The target is a PEP-CTERM protein-sorting domain-containing protein from Burkholderiales.

Target sequence: MTRKTLLALAAFTLTAAAQAATYNVAGSFDSAPGTTVLTGEFSFNDAGLPADFDGTLDLTALSISFMGQTYTLAQATDSYVQFEMGALTGPNASFTVPGGILALQSFFGASNFTYAANGGDLGGTLSFSIANSVPEPGTWALLLGGLAAVGAARRRRG

Starting minibinder sequence: MRFIEDLTRYPRFNGRSYEVRFDIYEDDDGEFYLYVYDADDDSELPRDLRAFVLDQFLWWAKSLR

Structure prediction before any mutation:
Amino acid sequence: MTRKTLLALAAFTLTAAAQAATYNVAGSFDSAPGTTVLTGEFSFNDAGLPADFDGTLDLTALSISFMGQTYTLAQATDSYVQFEMGALTGPNASFTVPGGILALQSFFGASNFTYAANGGDLGGTLSFSIANSVPEPGTWALLLGGLAAVGAARRRRG
Amino acid sequence: MRFIEDLTRYPRFNGRSYEVRFDIYEDDDGEFYLYVYDADDDSELPRDLRAFVLDQFLWWAKSLR
């Protein structure tokens, strides 16, 4: 009881230091699980969320590459992220794509995508992981400074 | 039929938030049955929302195996 509560509070406290969250997302059709057909990123503002938040938040950014084409938040319909019992279930969005509709669907503990096309529907599980939290301004300077230094060193060597 | 559990979830559909109640049963053959409805007034969900919810339940059930 108390250990699970403390872990939930610690996780919430950790995310409160960054007011936005960005996740990488990827997916493969169930019929071809070794071949990634969907990649992308999504972001949302997670500031002030209760530890047991159960509901939805608007996306602040979305970029999905699917079968050679890139789709953005401005092209999406019904876009949001789903939380259930304090956990991120995943992103939701629909896109008109060649041949049909691509839908990212996250609800009831499952995160998946569907491609509704002529000749039938295909789909698969989405996987996502934290890409970056938006750090405080000083942390941003340190991160950018470190990347620039590594880049400069590589150019001198190569 | 045996009652297993009820759950409440809060999806979005056409820009509107819903409070959806799930009632889960198991029959004598071990098959699960799901009844879903609007928790606010016990009414039926819009057709496309109901379809989405049931599809996600099936995805979830698949992930348990």
């Amino acid at each position: 009881m108390t250990r699970k509560t403390l872990l939930a509070l610690a996780a919430f406290t950790l995310t409160a230091a960054a007011q936005a969250a960005t996740y990488n997302v990827a997916g493969s059709f169930d019929s071809a699980p070794g071949t990634t057909v969907l990649t992308g990123e999504f972001s949302f503002n997670d500031a002030g969320l209760p530890a047991d938040f159960d509901g939805t938040l608007d996306l602040t950014a979305l970029s999905i590459s699917f079968m050679g084409q890139t789709y953005t938040l401005a092209q999406a319909t019904d876009s949001y992220v789903q939380f259930e019992m304090g956990a991120l279930t995943g992103p939701n969005a629909s896109f008109t794509v060649p041949g049909g509709i691509l839908a990212l669907q996250s609800f009831f503990g499952a995160s998946n995508f569907t491609y509704a096309a002529n000749g039938g529907d295909l789909g698969g599980t989405l996987s996502f992981s934290i890409a970056n939290s938006v750090p405080e301004p000083g942390t941003w300077a340190l991160l950018l400074g470190g990347l620039a230094a590594v880049g400069a060193a590589r150019r001198r060597r190569g | 039929m045996r009652f297993i559990e009820d759950l409440t979830r809060y999806p979005r559909f056409n820009g509107r938030s819903y409070e959806v109640r799930f009632d889960i049963y198991e029959d004598d053959d071990g098959e699960f049955y799901l009844y879903v409805y609007d928790a606010d007034d016990d009414s039926e969900l819009p057709r496309d929302l109901r379809a989405f919810v049931l599809d996600q339940f099936l995805w979830w059930a698949k992930s348990l195996r």

Every structure and binding effect described here is predicted by computation, not measured.

Step 1 changes the binder's glycine 15 to histidine, phenylalanine 52 to serine, phenylalanine 57 to tryptophan and tryptophan 60 to glutamate. Predicted affinity class: severely compromised. In the parent sequence, the best design so far, loop residue Gly15 grazes target Asp78. On the binder's helix, Phe52 rests against target Gln105 and Phe107, while Phe57 and Trp60 meet target Phe108. The variant has no reliable placement. Losing aromatic cover may be responsible, but the four effects cannot be separated.

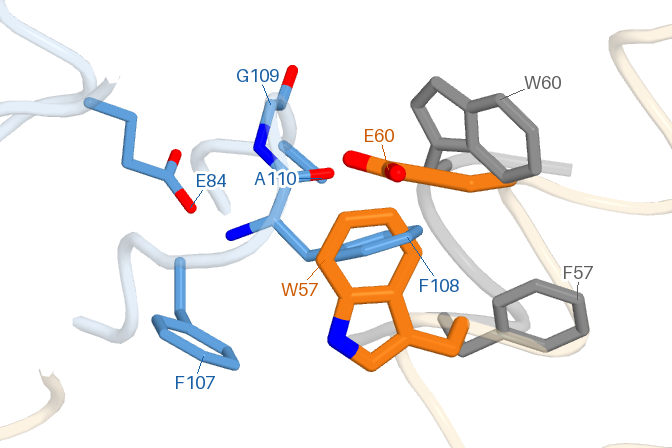
Tryptophan 60 to glutamate and phenylalanine 57 to tryptophan, overlaid on the parent pose, with old side chains gray, new ones orange and target residues, including Phe107 and Phe108, blue. These views use one predicted model apiece and draw its polar contacts as dashes; the text follows the consensus of the predictions, so the two can differ.

In step 2, changing proline 11 to phenylalanine is predicted to compromise affinity severely. Pro11, in the binder's first strand, lies against target Phe107, and the variant cannot be positioned with confidence. A rigid aromatic ring may be too bulky here.

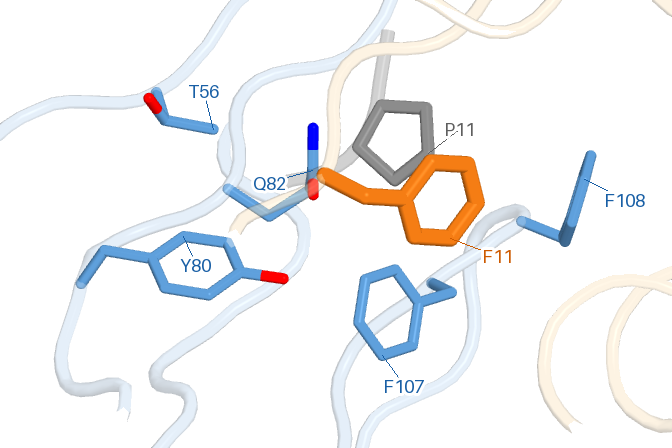
Proline 11 to phenylalanine, with target Tyr80, Gln82 and Phe107.

Step 3 changes proline 11 to glutamine. Expected effect on affinity: strongly detrimental. No dependable complex emerges. A polar amide is plausibly a poor substitute for proline's hydrocarbon ring beside target Phe107.

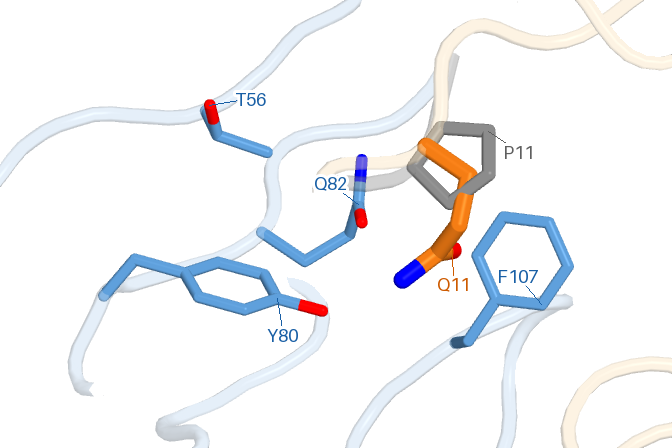
Proline 11 to glutamine, overlaid on the parent pose near target Gln82 and Phe107.

Step 4, arginine 12 to lysine, is flagged for a large predicted affinity loss. From the first strand, Arg12 forms a salt bridge with target Asp58, a hydrogen bond with Thr56 and a backbone hydrogen bond with Tyr80, and leans on the latter two. Lysine keeps the charge, yet the pose becomes uncertain, suggesting that arginine's flat, hydrogen-bonding guanidinium group matters.

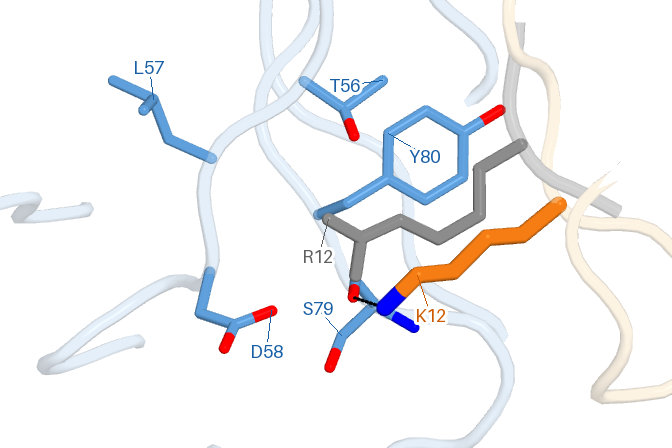
Arginine 12 to lysine, with target Thr56, Asp58 and Tyr80.

Step 5 is the arginine 9 to aspartate variant. Predicted verdict: a greatly impaired binder. First-strand Arg9 pairs with the charge of target Glu84 and lies along Glu84, Met85 and Phe107. The variant finds no convincing pose, perhaps because a short acid replaces attraction with repulsion.

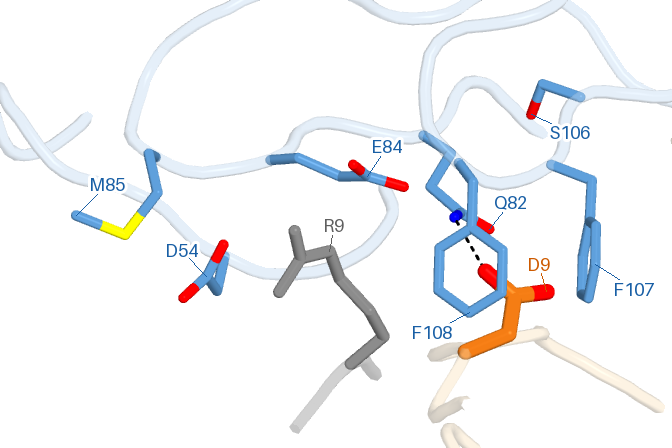
Arginine 9 to aspartate, with target Asp54, Glu84, Met85 and Phe107.

Step 6 changes leucine 7 to arginine, tyrosine 10 to leucine, asparagine 14 to aspartate and phenylalanine 52 to serine. Computed affinity class: severely compromised. The binder shifts. In its first strand, position 7 leaves target Phe108, and position 10 trades target Asp54 and a backbone hydrogen bond to Gln82 for contact with Phe107. Loop position 14 still grazes target Asp78, while Ser52 replaces aromatic packing with a hydrogen bond to target Gln105. Binder Arg9 and Arg12 also lose packing, so the damage looks distributed.

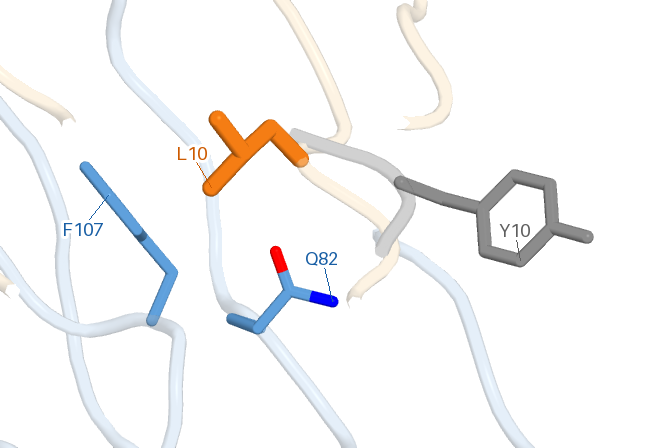
Tyrosine 10 to leucine near target Gln82 and Phe107, with the old binder overlaid on the new pose.

In step 7, changing phenylalanine 22 to leucine boosts predicted affinity. Phe22, in the binder's second strand, touches target Phe107 and Phe108; Leu22 touches only Phe108, and the pose shifts. A lost contact does not itself explain a gain, but a smaller hydrophobic side chain may let the binder settle better around these rings. This variant becomes the parent sequence.

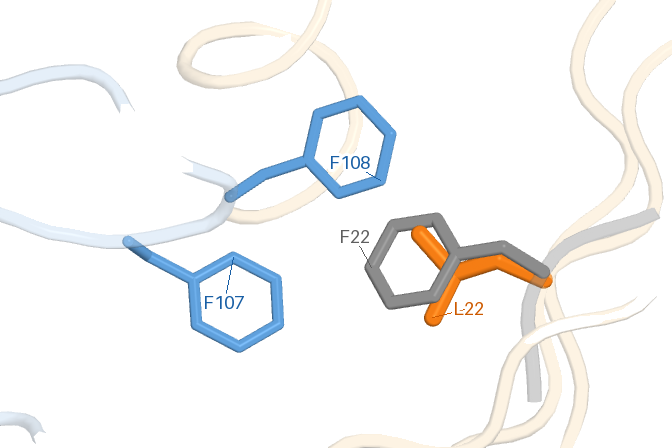
Phenylalanine 22 to leucine near target Phe107 and Phe108, with the old binder overlaid on the new pose.

Step 8 changes phenylalanine 13 to tyrosine. Effect on affinity: essentially none expected. Neither ring at this first-strand position holds a steady contact with the target, so the added hydroxyl has no evident partner. The substitution is not kept.

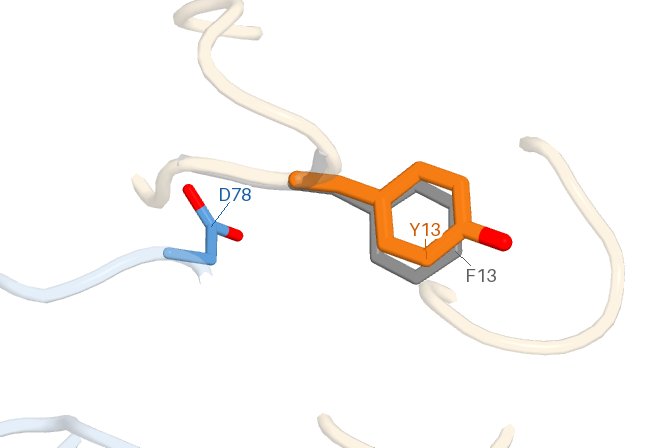
Phenylalanine 13 to tyrosine, with target Asp78.

Step 9 changes phenylalanine 32 to tyrosine, phenylalanine 52 to valine, tryptophan 59 to tyrosine and leucine 64 to tyrosine. The set is flagged for a large predicted affinity loss. Beforehand, third-strand Phe32 meets target Arg154. On the helix, Phe52 covers target Gln105 and Phe107, Trp59 spans target Asp30, Asn112, Gly123 and Gly124, and Leu64 touches target Gly151. Afterwards the placement is unreliable. Shrinking positions 52 and 59 is one possible cause.

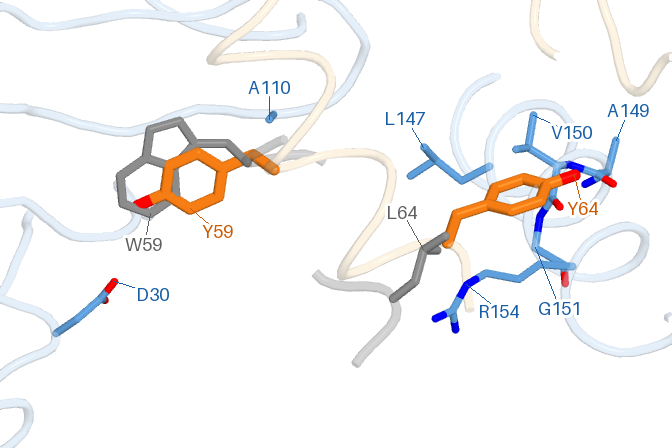
Tryptophan 59 to tyrosine and leucine 64 to tyrosine, overlaid on the parent pose near target Asp30, Gly151 and Arg154.

Step 10 changes threonine 8 to isoleucine, tyrosine 10 to asparagine, asparagine 14 to leucine and tryptophan 59 to serine. Modelled verdict: a greatly impaired binder. No trustworthy pose remains. Binder Thr8 and Asn14 only brush the target, so suspicion falls on Tyr10, beside target Asp54 and Gln82, or on the broad Trp59 contact. This step alone cannot decide.

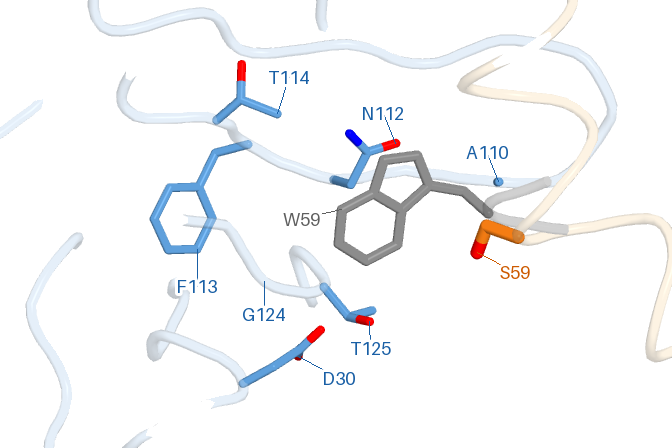
Tryptophan 59 to serine, overlaid on the parent pose near target Asp30, Asn112 and Gly124.

Step 11 changes proline 11 to leucine. Predicted affinity class: essentially unaltered. Leu11 preserves the contact with target Phe107, and binder Leu22 now reaches that ring too. The position seems to accept a moderate aliphatic group, although phenylalanine and glutamine were tried before Leu22 was present. The parent sequence stays.

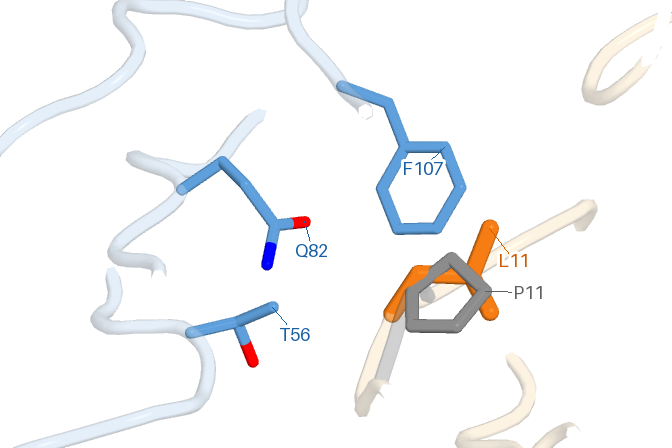
Proline 11 to leucine, with target Thr56, Gln82 and Phe107.

In step 12, arginine 9 to isoleucine, serine 17 to asparagine, phenylalanine 52 to methionine and arginine 65 to glutamate together severely compromise predicted affinity. In the parent sequence, Arg9 now forms salt bridges with both target Asp54 and Glu84, whereas second-strand Ser17 only skims target Thr56 and terminal Arg65 has no stable partner. The variant cannot be placed reliably, plausibly because it lacks those bridges, the Phe52 ring, or both.

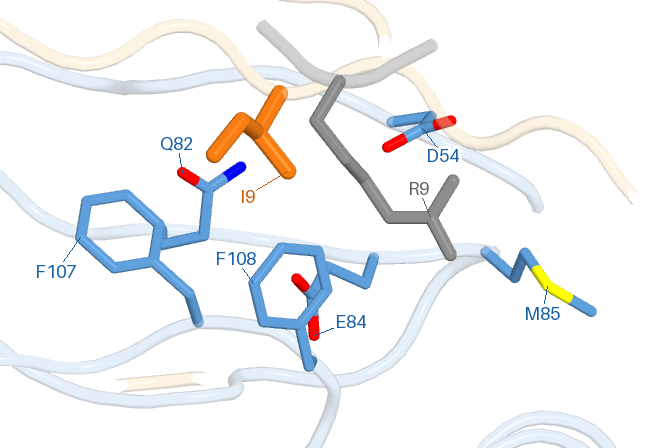
Arginine 9 to isoleucine, with target Asp54, Glu84 and Phe107.

Step 13 changes phenylalanine 32 to leucine. Expected effect on affinity: negligible. This third-strand position gives up its contact with target Arg154, which therefore appears dispensable. The parent sequence keeps Phe32.

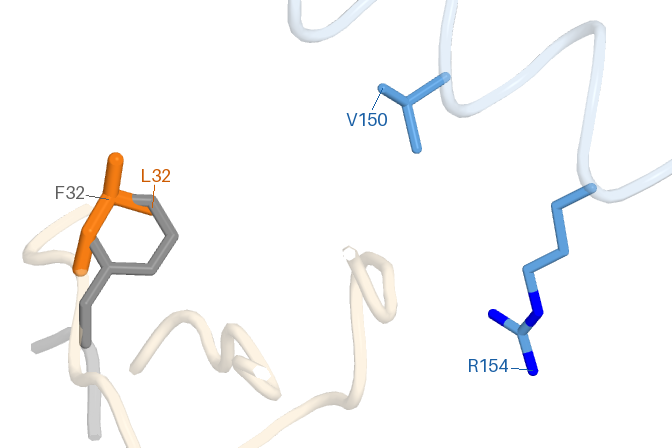
Phenylalanine 32 to leucine, with target Val150 and Arg154.

Step 14, tryptophan 59 to serine alone, is flagged for a large computed affinity loss. The indole's packing across target Asp30, Asn112, Gly123 and Gly124 disappears, and serine offers no steady replacement. Binder Arg9 and Gln56 also lose packing against target Met85 and Gln105, respectively. Glycines leave backbone exposed, which probably suits a broad, flat ring. This substitution could suffice to explain step 10.

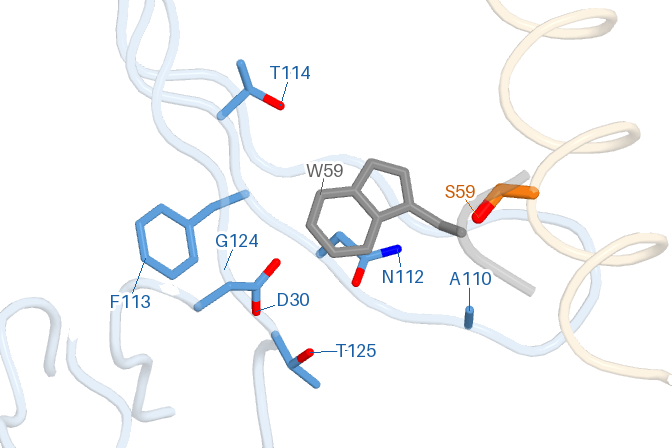
Tryptophan 59 to serine, with target Asp30, Asn112 and Gly124.

Step 15 is the arginine 2 to methionine variant. Predicted verdict: an equivalent binder. At this early point in the first strand, neither side chain engages the target steadily, so the charge seems unimportant. The substitution is not carried forward.

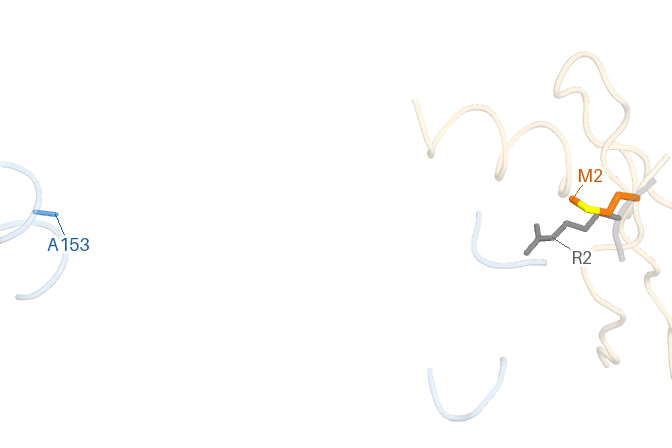
Arginine 2 to methionine, with target Ala153.

Step 16 changes arginine 2 to glutamate, threonine 8 to isoleucine, phenylalanine 13 to histidine and tryptophan 59 to serine. Modelled affinity class: compromised. In the first strand, Glu2 and Ile8 make no lasting contact, and His13 just reaches target Asp78. Ser59 again vacates tryptophan's patch. As the pose shifts, binder Arg9 exchanges target Met85 for Phe108, and binder Gln56 loses its packing with target Gln105 and its hydrogen bond to the Phe107 backbone. The contacts do not clearly explain why the loss is milder than with Ser59 alone.

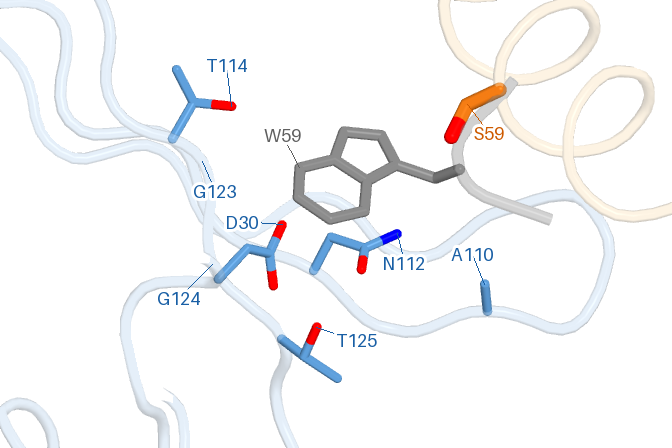
Tryptophan 59 to serine, with target Asp30, Asn112, Gly123 and Gly124.

In step 17, changing tyrosine 10 to asparagine is predicted to spare affinity. Asn10 retains the backbone hydrogen bond to target Gln82 and adds hydrogen bonds to Asp54, while binder Arg9 slips off target Met85. The extra bonds bring no net gain, perhaps because polar groups must give up water to form them. Tyr10 stays.

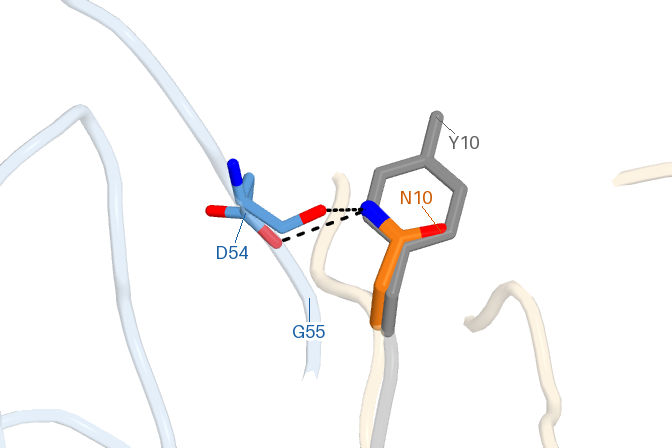
Tyrosine 10 to asparagine, with target Asp54 and Gly55.

Step 18 changes arginine 2 to glutamate, leucine 7 to arginine, proline 11 to leucine and valine 53 to isoleucine. Expected effect on affinity: beneficial. Glu2 has no steady partner, and Arg7 only grazes target Phe108, where leucine was packed. Leu11 and helix residue Ile53 both maintain contact with target Phe107. Elsewhere in the binder, Tyr10 gains a backbone hydrogen bond to target Asp54, Leu22 and Leu34 reach target Phe107 and Phe108, respectively, and Arg9 loses target Met85. A closer fit around the two rings may explain the gain, but no single substitution can be credited. All four enter the parent sequence.

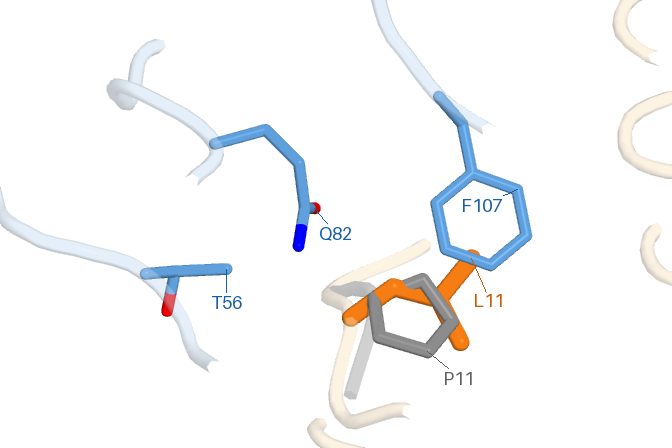
Proline 11 to leucine, beside target Thr56, Gln82 and Phe107.

Step 19 changes arginine 9 to aspartate, asparagine 14 to tyrosine, phenylalanine 52 to threonine and isoleucine 53 to tyrosine. The set is flagged for a large predicted affinity loss. In a shifted pose, Asp9 forfeits the salt bridges and sits near the like charge of target Glu84. Thr52 disengages, and Tyr53 leaves target Phe107 to brush Tyr80 and Gln105. New hydrogen bonds, linking Asp9 to the backbone of target Phe108 and Tyr14 to target Asp78, apparently cannot compensate.

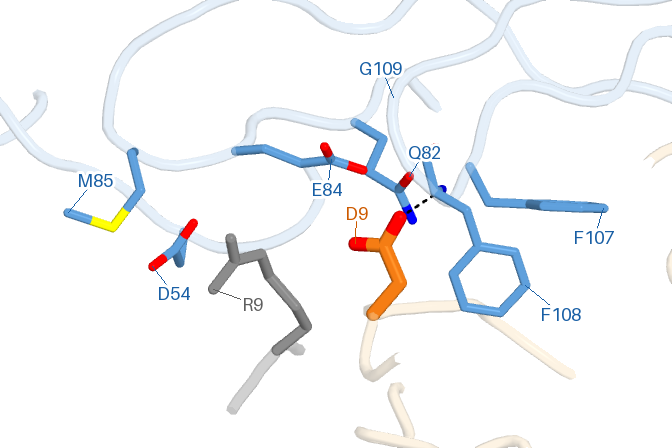
Arginine 9 to aspartate, with target Asp54, Glu84, Phe107 and Phe108.

The best design overall comes from step 18 and is predicted to bind far better than the start, with a confidently modelled interface. It carries arginine 2 to glutamate, leucine 7 to arginine, proline 11 to leucine, phenylalanine 22 to leucine and valine 53 to isoleucine.

Final sequence: MEFIEDRTRYLRFNGRSYEVRLDIYEDDDGEFYLYVYDADDDSELPRDLRAFILDQFLWWAKSLR

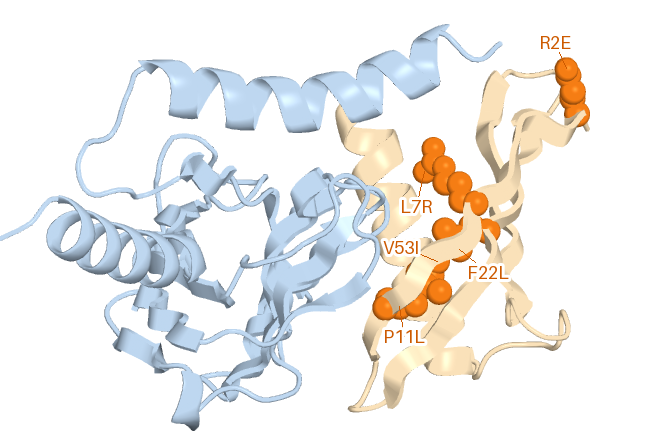
The final complex, with the target pale blue, the binder pale orange and side chains that differ from the start as orange spheres.

The predictions favor a binder that surrounds target Phe107 and Phe108 with hydrophobic side chains: aliphatic ones at positions 11, 22, 24, 34 and 53, and aromatic ones at 52, 57 and 60, although those rings are never varied alone. Leucine is preferred to phenylalanine at 22. The helix also supplies Trp59 for the patch around target Asn112, Gly123 and Gly124, Gln56 for hydrogen bonds to target Asn112 and nearby backbone, and Lys62 for a salt bridge to target Asp30.

Along the binder's first strand, the predictions favor arginine at 9, facing target Asp54 and Glu84, and at 12, facing target Asp58. Position 10 contributes backbone hydrogen bonding and accepts tyrosine or asparagine. The choices they argue against are aspartate at 9, lysine at 12, serine at 59, and phenylalanine or glutamine at 11.